The binder covered a stretch of β-strands, with neighbouring loops and helices, on an ABC transporter ATP-binding protein from Pseudomonadota. It was a 67-residue minibinder whose second strand paired with target strands on either side, while its helices lay alongside. All structures and changes in binding described here came from computation, and none was measured.

Target sequence: ALRVQMRLELIKLHKQLNATMIYVTHDQTEAMTMADRIVVLNHGEVEQIGSPLELYRTPRNRFVAGFIGSPKMNFLDVRVLRKHEAGVTIELPGGASLDVPCNGDAIEPDQKLVLGVRPEHLSESANSDTDSALAGEVMVIEHLGSETLLHVRLADERVIQVKGSGESAAMEGQPIKPGFSKRHVHLFRQDGMALERKQPVADAMRVN

Starting binder: GPGVPIVVQNKSGKNIIVLLPDELDQRVARRLAEKGEFELKVTPDTTVDEIIDQVVELIREARAELQ

Modelled complex:
């Protein structure tokens, strides 16, 4: 309680004085709630500089993608089936294909990439926003009160985390097909660098 | 853990967070703060990017001295 009040007082003082404040921390919650600009510095090197929203939505690399956000982003090994002007087509665990809007200029067919999708962007079942799904089996269920965290084993034996409602009826051993929108898919090269994502214009216009 | 605030006067008025996932970077930053060695060269016209560059360089140099 005192630490929360202290952070609020610092934010208020900064705005009153129109002064720049630099706050050095290891706590991403503080960074995400307080910052106009975040500098992620790892091993003395800048991983990314940006607003909280930029780091969350468009992480520059796999390190930032995994560090920002809780629980951590899910990472899956995928294979490029083909490239095209709008992006790439990948093969998901289980054999389904997915078109991902991105800059695929440096990407070649059969190349291995890493797919990232956040637990909060997976739904327990398909809905109107679902573009694809990851078939699997519920292994572990963590009941967290207002939400549930499902640990789902996929065909390639990878385990992903899926955020469900606090009233989820999921049971261990149950088949499940978590759904997601391709707008929430991130692609990373083996060296960790993100592919530039192409976002639908409609999302930008919905603000107004 | 407890963060380290550094307040500077410039025209930007921004809240800048330097997020340090690495334990060595954290120790270096805390030590610089405890010794009053976060010496930033700031004028009213100094940009946020220039301030960030100075902070990053101070941490990098202090890290190198410990290794």

Each mutant was made from, and compared with, the parent sequence, meaning the best design up to that point.

L19V scored below the parent sequence. Leu19, on the binder's second strand, had reached target Thr25, His26, Asp27, Gln28, Ala31, Ile38, Val40 and Phe67. Valine kept the backbone hydrogen bonds to Val39 and Leu41 but rested only against His26 and Phe67, so it was probably too short to fill this pocket.

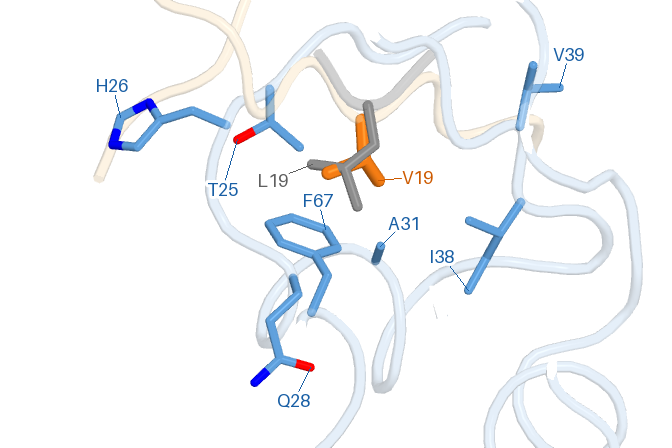
L19V near target His26, Ile38 and Phe67, with the old side chain gray, the new one orange and target residues blue. These views use one predicted model apiece and draw its polar contacts as dashes; the text goes by what most predictions agree on, which may be fewer bonds.

K11I+S12Y+I17L ranked far worse. Binder loop residues 11 and 12 went from grazing the target near Asn18 to having no lasting contact. On the second strand, Ile17 had nestled against target Tyr23, Ala31, Met34 and Ala35 and paired with Arg37 and Val39, whereas leucine only brushed Tyr23 and Arg37. Losing a β-branched side chain, which suits a strand, was a plausible cause, though it was not tested alone.

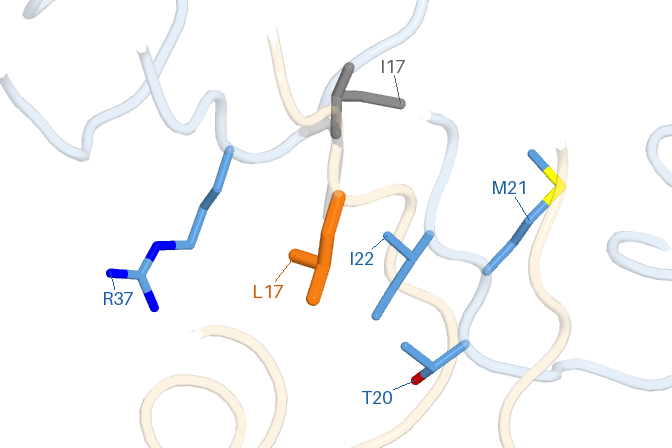
I17L near target Met21, Ile22 and Arg37, with the old binder laid onto the new pose.

D25K was predicted to bind much more weakly. Asp25, in the binder's first helix, had lain against target His43 and hydrogen-bonded to the backbone of His43 and Gly44. The lysine mutant could not be placed reliably on the target. A carboxylate can accept hydrogen bonds from backbone amides, which a long, positive lysine cannot, and this may explain the loss.

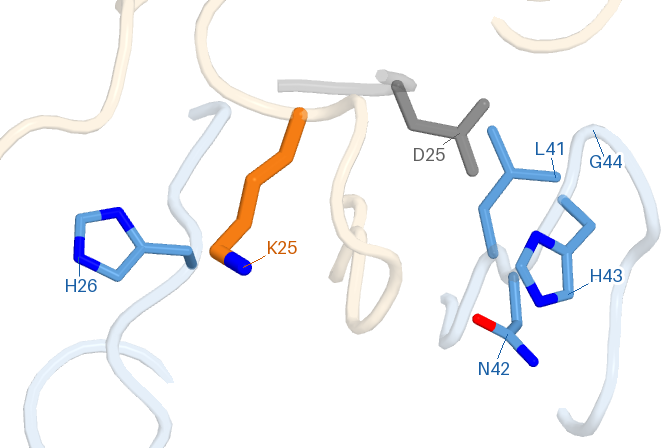
D25K near target His43 and Gly44, with the mutant laid onto the earlier design's pose.

D22T also scored far below the parent sequence. In the loop after the binder's second strand, threonine still touched target His43 but lacked the aspartate's hydrogen bond to it. Binder Asp25 also lost its bond to target Gly44, suggesting that the two aspartates held this target loop together.

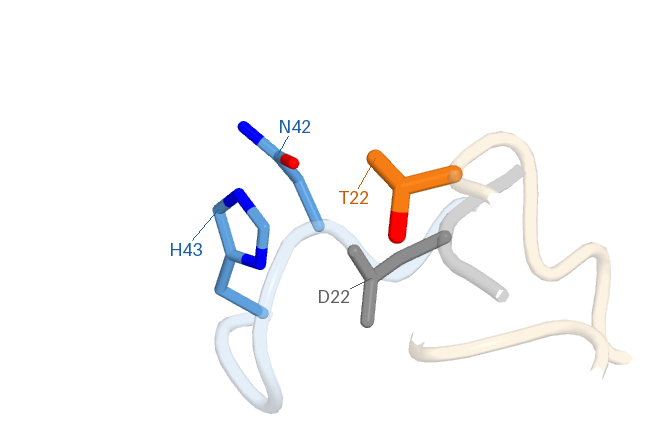
D22T beside target Asn42 and His43.

V18Y was expected to hurt. Binder Val18 had touched target Val24 and paired with the backbone of Tyr23 and Thr25. Tyrosine instead paired with Arg37 and Val39, hydrogen-bonded to Glu30 and lay against Tyr23, Thr25, Ala31, Met34 and Ala35. These were largely the former partners of binder Ile17, so the bulky ring seemed to have pushed the strand out of register.

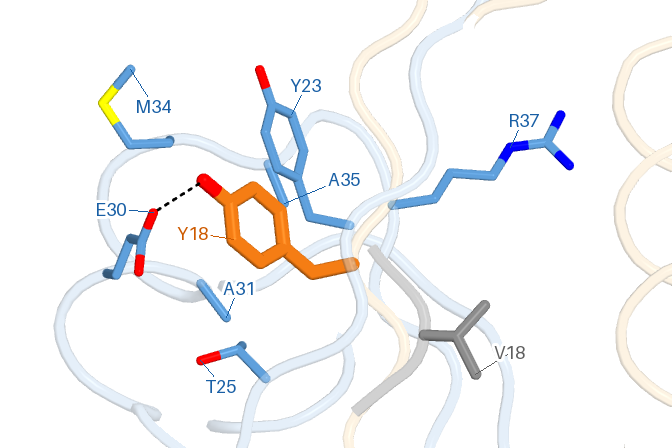
V18Y among target Tyr23, Glu30, Met34 and Arg37.

R60A ranked worse. From the binder's second helix, Arg60 had formed a salt bridge with target Glu45 and a hydrogen bond to the Gly44 backbone. Alanine, short and uncharged, could make neither and only skimmed Gly44.

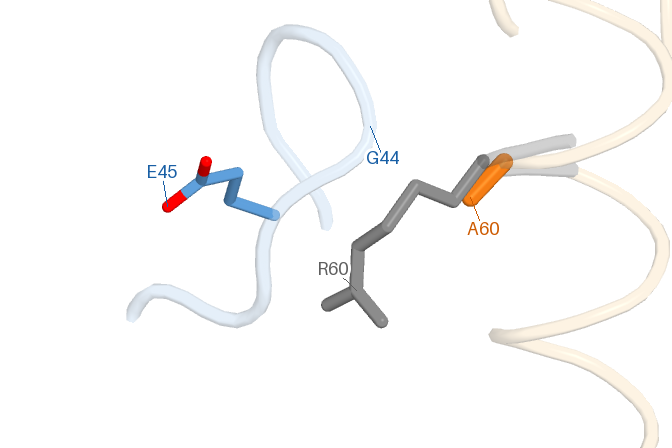
R60A beside target Gly44 and Glu45.

L19S was predicted to be very harmful, and no dependable bound structure emerged. A small polar serine presumably left the leucine's pocket around target Ala31, Ile38 and Phe67 unfilled. This fitted the milder loss with valine, which retained some hydrophobic bulk.

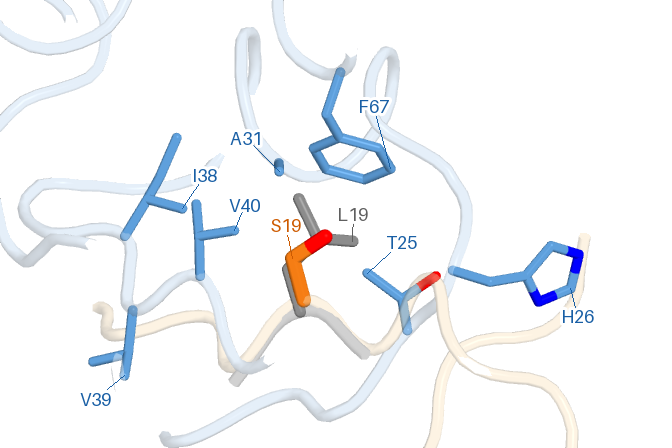
L19S near target Ala31, Ile38, Val40 and Phe67.

P21R ranked far below the parent sequence. Pro21, just past the binder's second strand, had sat against target Val40, Phe63 and Phe67. Arginine kept the phenylalanine contacts and gained a backbone hydrogen bond to Leu41, but both it and binder Leu19 lost touch with Val40. A flexible, charged residue probably suited this greasy patch less than a compact, rigid ring.

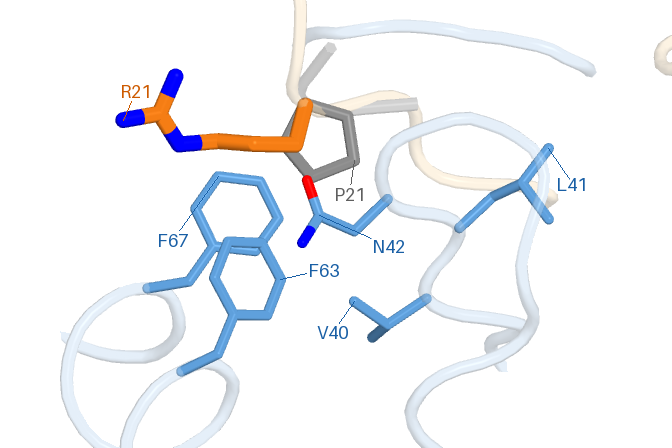
P21R near target Val40, Leu41, Phe63 and Phe67.

R60N was predicted to bind more weakly. Asparagine preserved the hydrogen bond to the backbone of target Gly44 but not the salt bridge with Glu45. Since alanine had lost that bridge too, the charge pair looked like the main contribution of binder Arg60.

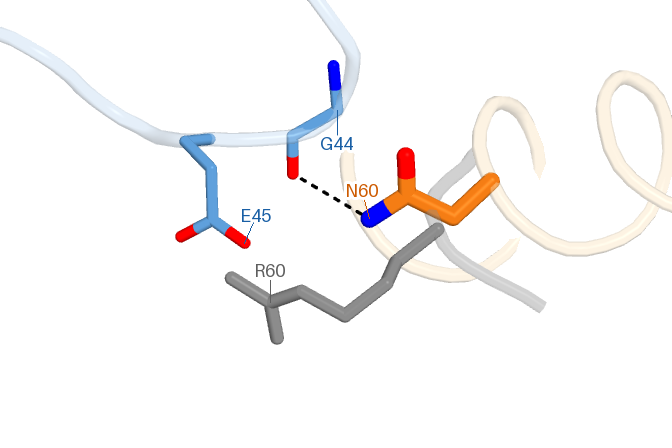
R60N beside target Gly44 and Glu45.

V7I+G13K+N15I scored above the parent sequence and replaced it. On the binder's first strand, Ile7 settled against target Leu17 and Met21, where valine had made only glancing contacts. Lys13, in the loop, kept the glycine's backbone bonds and added a hydrogen bond to target Asn18. Ile15, on the second strand, gave up the asparagine's bond to the Met34 backbone but gained contact with Met21. Better burial of target Met21 was a likely benefit, although no single mutation could be credited.

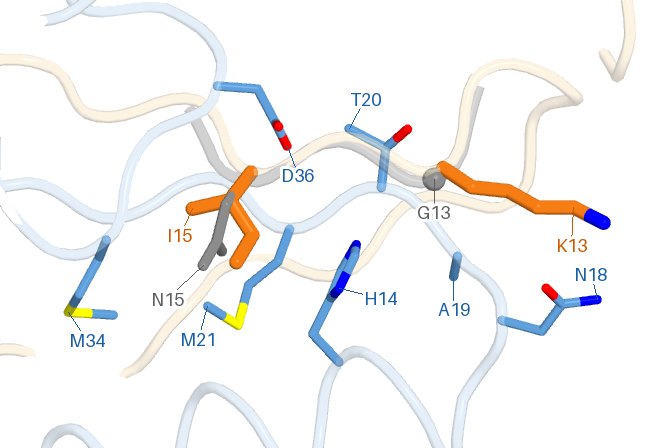
N15I and G13K near target His14, Asn18, Met21 and Met34.

I16M was expected to hurt badly. Ile16, on the binder's second strand, had touched target Thr20 and Ile22. Methionine kept the backbone pairing and the Ile22 contact but lost Thr20, and binder Lys13 no longer bonded to target Asn18. These modest changes did not fully explain so large a drop, though an unbranched side chain may have supported the strand less well.

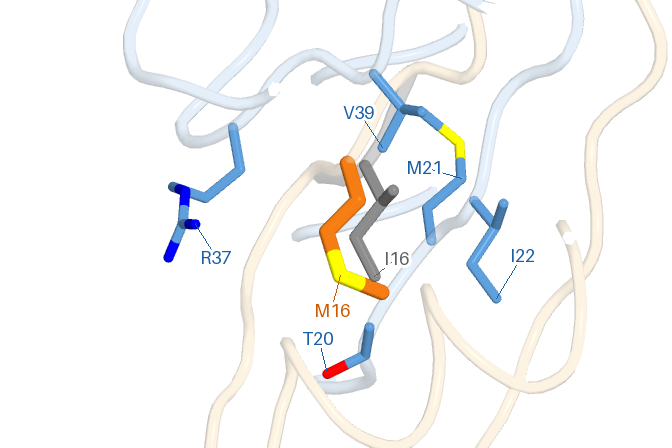
I16M near target Thr20, Met21 and Ile22.

L66M was predicted to be helpful and was carried forward. Neither leucine nor methionine at this position, at the end of the binder's second helix, stayed in touch with the target, so the contacts did not explain the gain.

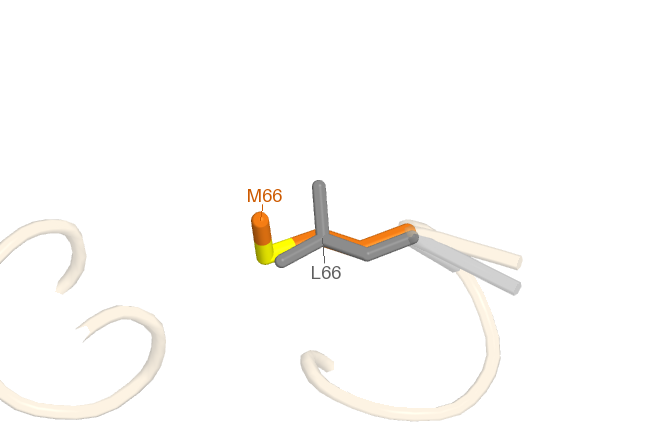
L66M, with no target residue close enough to be drawn.

K14D scored level with the parent sequence and was not kept. In the binder loop, aspartate retained the backbone pairing with target Met21, lost a backbone bond to Thr20 and put a negative charge near Asp36. The apparent tolerance of that repulsion suggested that this position worked mainly through its backbone.

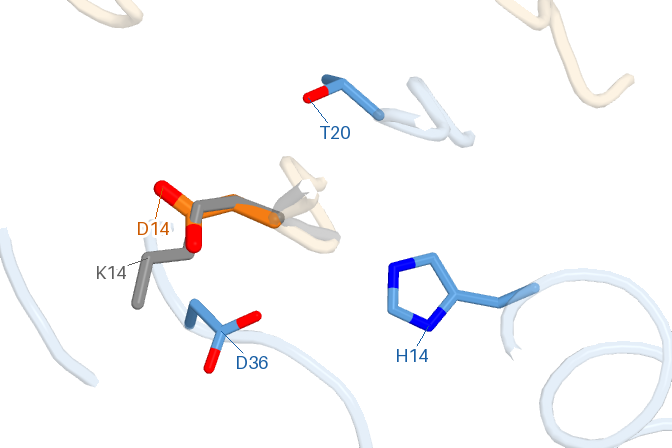
K14D near target His14, Thr20 and Asp36.

L40M ranked worse. Leucine and methionine in this binder loop both only grazed target Ile22, although binder Val8 lost its contact with Ile22 and binder Arg60 some of its contact with Gly44. The effect may have been indirect, through the binder's own packing.

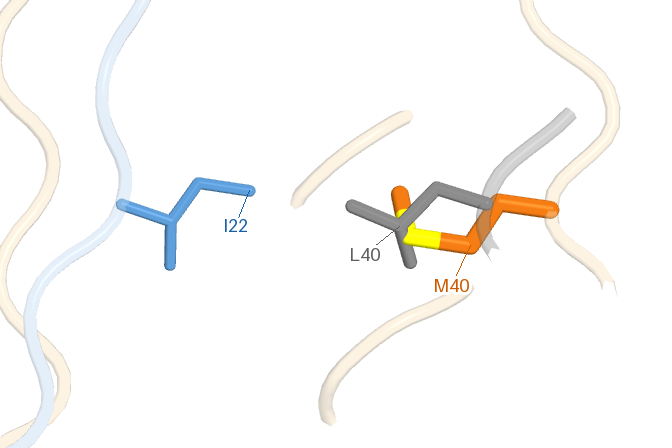
L40M near target Ile22.

K14Y+I15N+D22Q was predicted to bind far more weakly. Binder Tyr14 made the same contacts as lysine. Asn15 hydrogen-bonded to target His14 and the Met34 backbone, while Gln22 bonded to Asn42 as well as His43. However, binder Pro5, Ile6 and Ile7 lost hydrophobic contacts with target Met21, Ile22 and Leu17, respectively. The drop echoed D22T, as if position 22 needed aspartate itself, but the other mutations could have shared the blame.

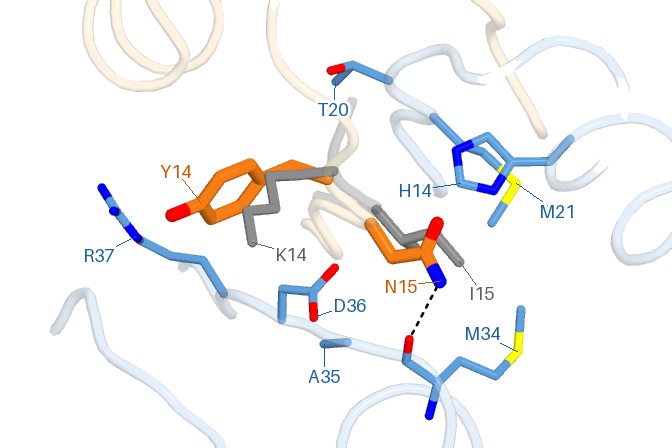
I15N and K14Y near target His14, Met21, Met34 and Asp36.

V48D ranked better and became the parent sequence. Val48, in the binder's second helix, had leaned on target Arg37, while aspartate came only lightly into contact with Arg37 and Thr20. A negative charge near the arginine may have been favorable, but Asp48 formed no salt bridge. Elsewhere, binder Val4 regained its backbone pairing with target Val24 and binder Pro21 its contact with Val40, so a small adjustment of the pose was another possibility.

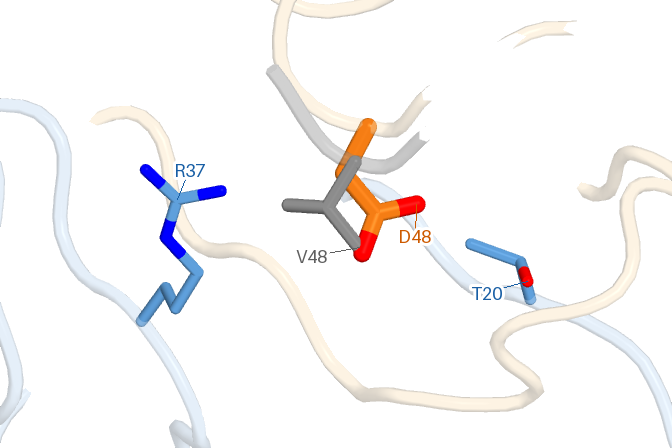
V48D near target Thr20 and Arg37.

P5V+K13R+I15N was predicted to be harmful. Val5, on the binder's first strand, and Arg13, in the loop, reproduced the contacts of the residues they replaced. Asn15 recovered the bond to the target's Met34 backbone but lost the isoleucine's packing against His14, Met21 and Ala35. That made position 15 the likeliest cause, without isolating it.

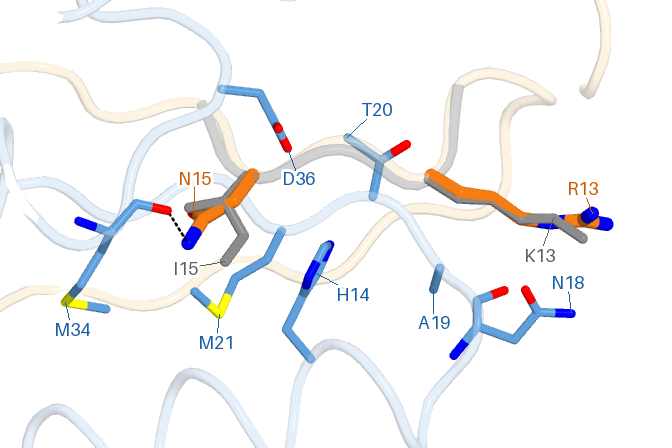
I15N and K13R near target His14, Asn18, Met21 and Met34.

The best design overall carried V7I+G13K+N15I+V48D+L66M. It ranked far better than the starting binder, and its interface was modelled with confidence.

Final binder: GPGVPIIVQNKSKKIIIVLLPDELDQRVARRLAEKGEFELKVTPDTTDDEIIDQVVELIREARAEMQ

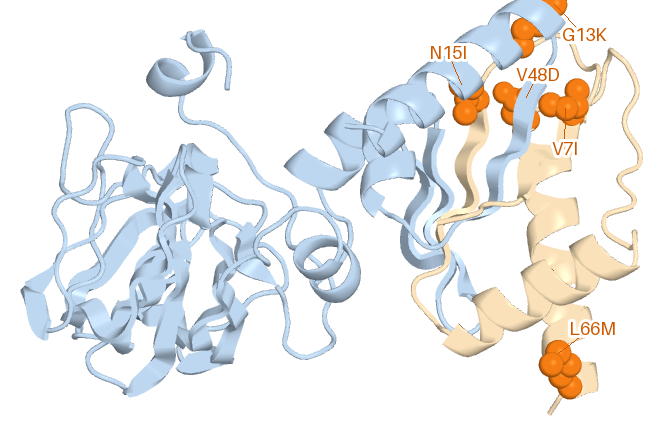
The whole final complex, with the target pale blue, the binder pale orange and side chains that differ from the start as orange spheres.

The predictions favored a binder whose second strand stayed in register with target residues 21–25 on one side and 36–41 on the other. That strand did best with β-branched hydrophobic residues at 16 and 18, and probably 17, followed by a leucine at 19 large enough to fill the pocket by target Ile38 and Phe67. Beyond it, they favored binder Pro21 against the target's phenylalanines, Asp22 and Asp25 at the target's His43–Gly44 loop, and Arg60 opposite target Glu45. Isoleucines at binder positions 7 and 15, covering target Met21, were favored as a group with Lys13. Binder Asp48, Met66 and Leu40 were preferred for less clear reasons, and position 14 tolerated a reversed charge.

The changes to avoid, by these predictions, were a smaller or polar residue at binder position 19, methionine at 16, a bulky ring at 18, a long charged side chain at 21, replacement of the aspartate at 22 or 25, and loss of the positive charge at 60.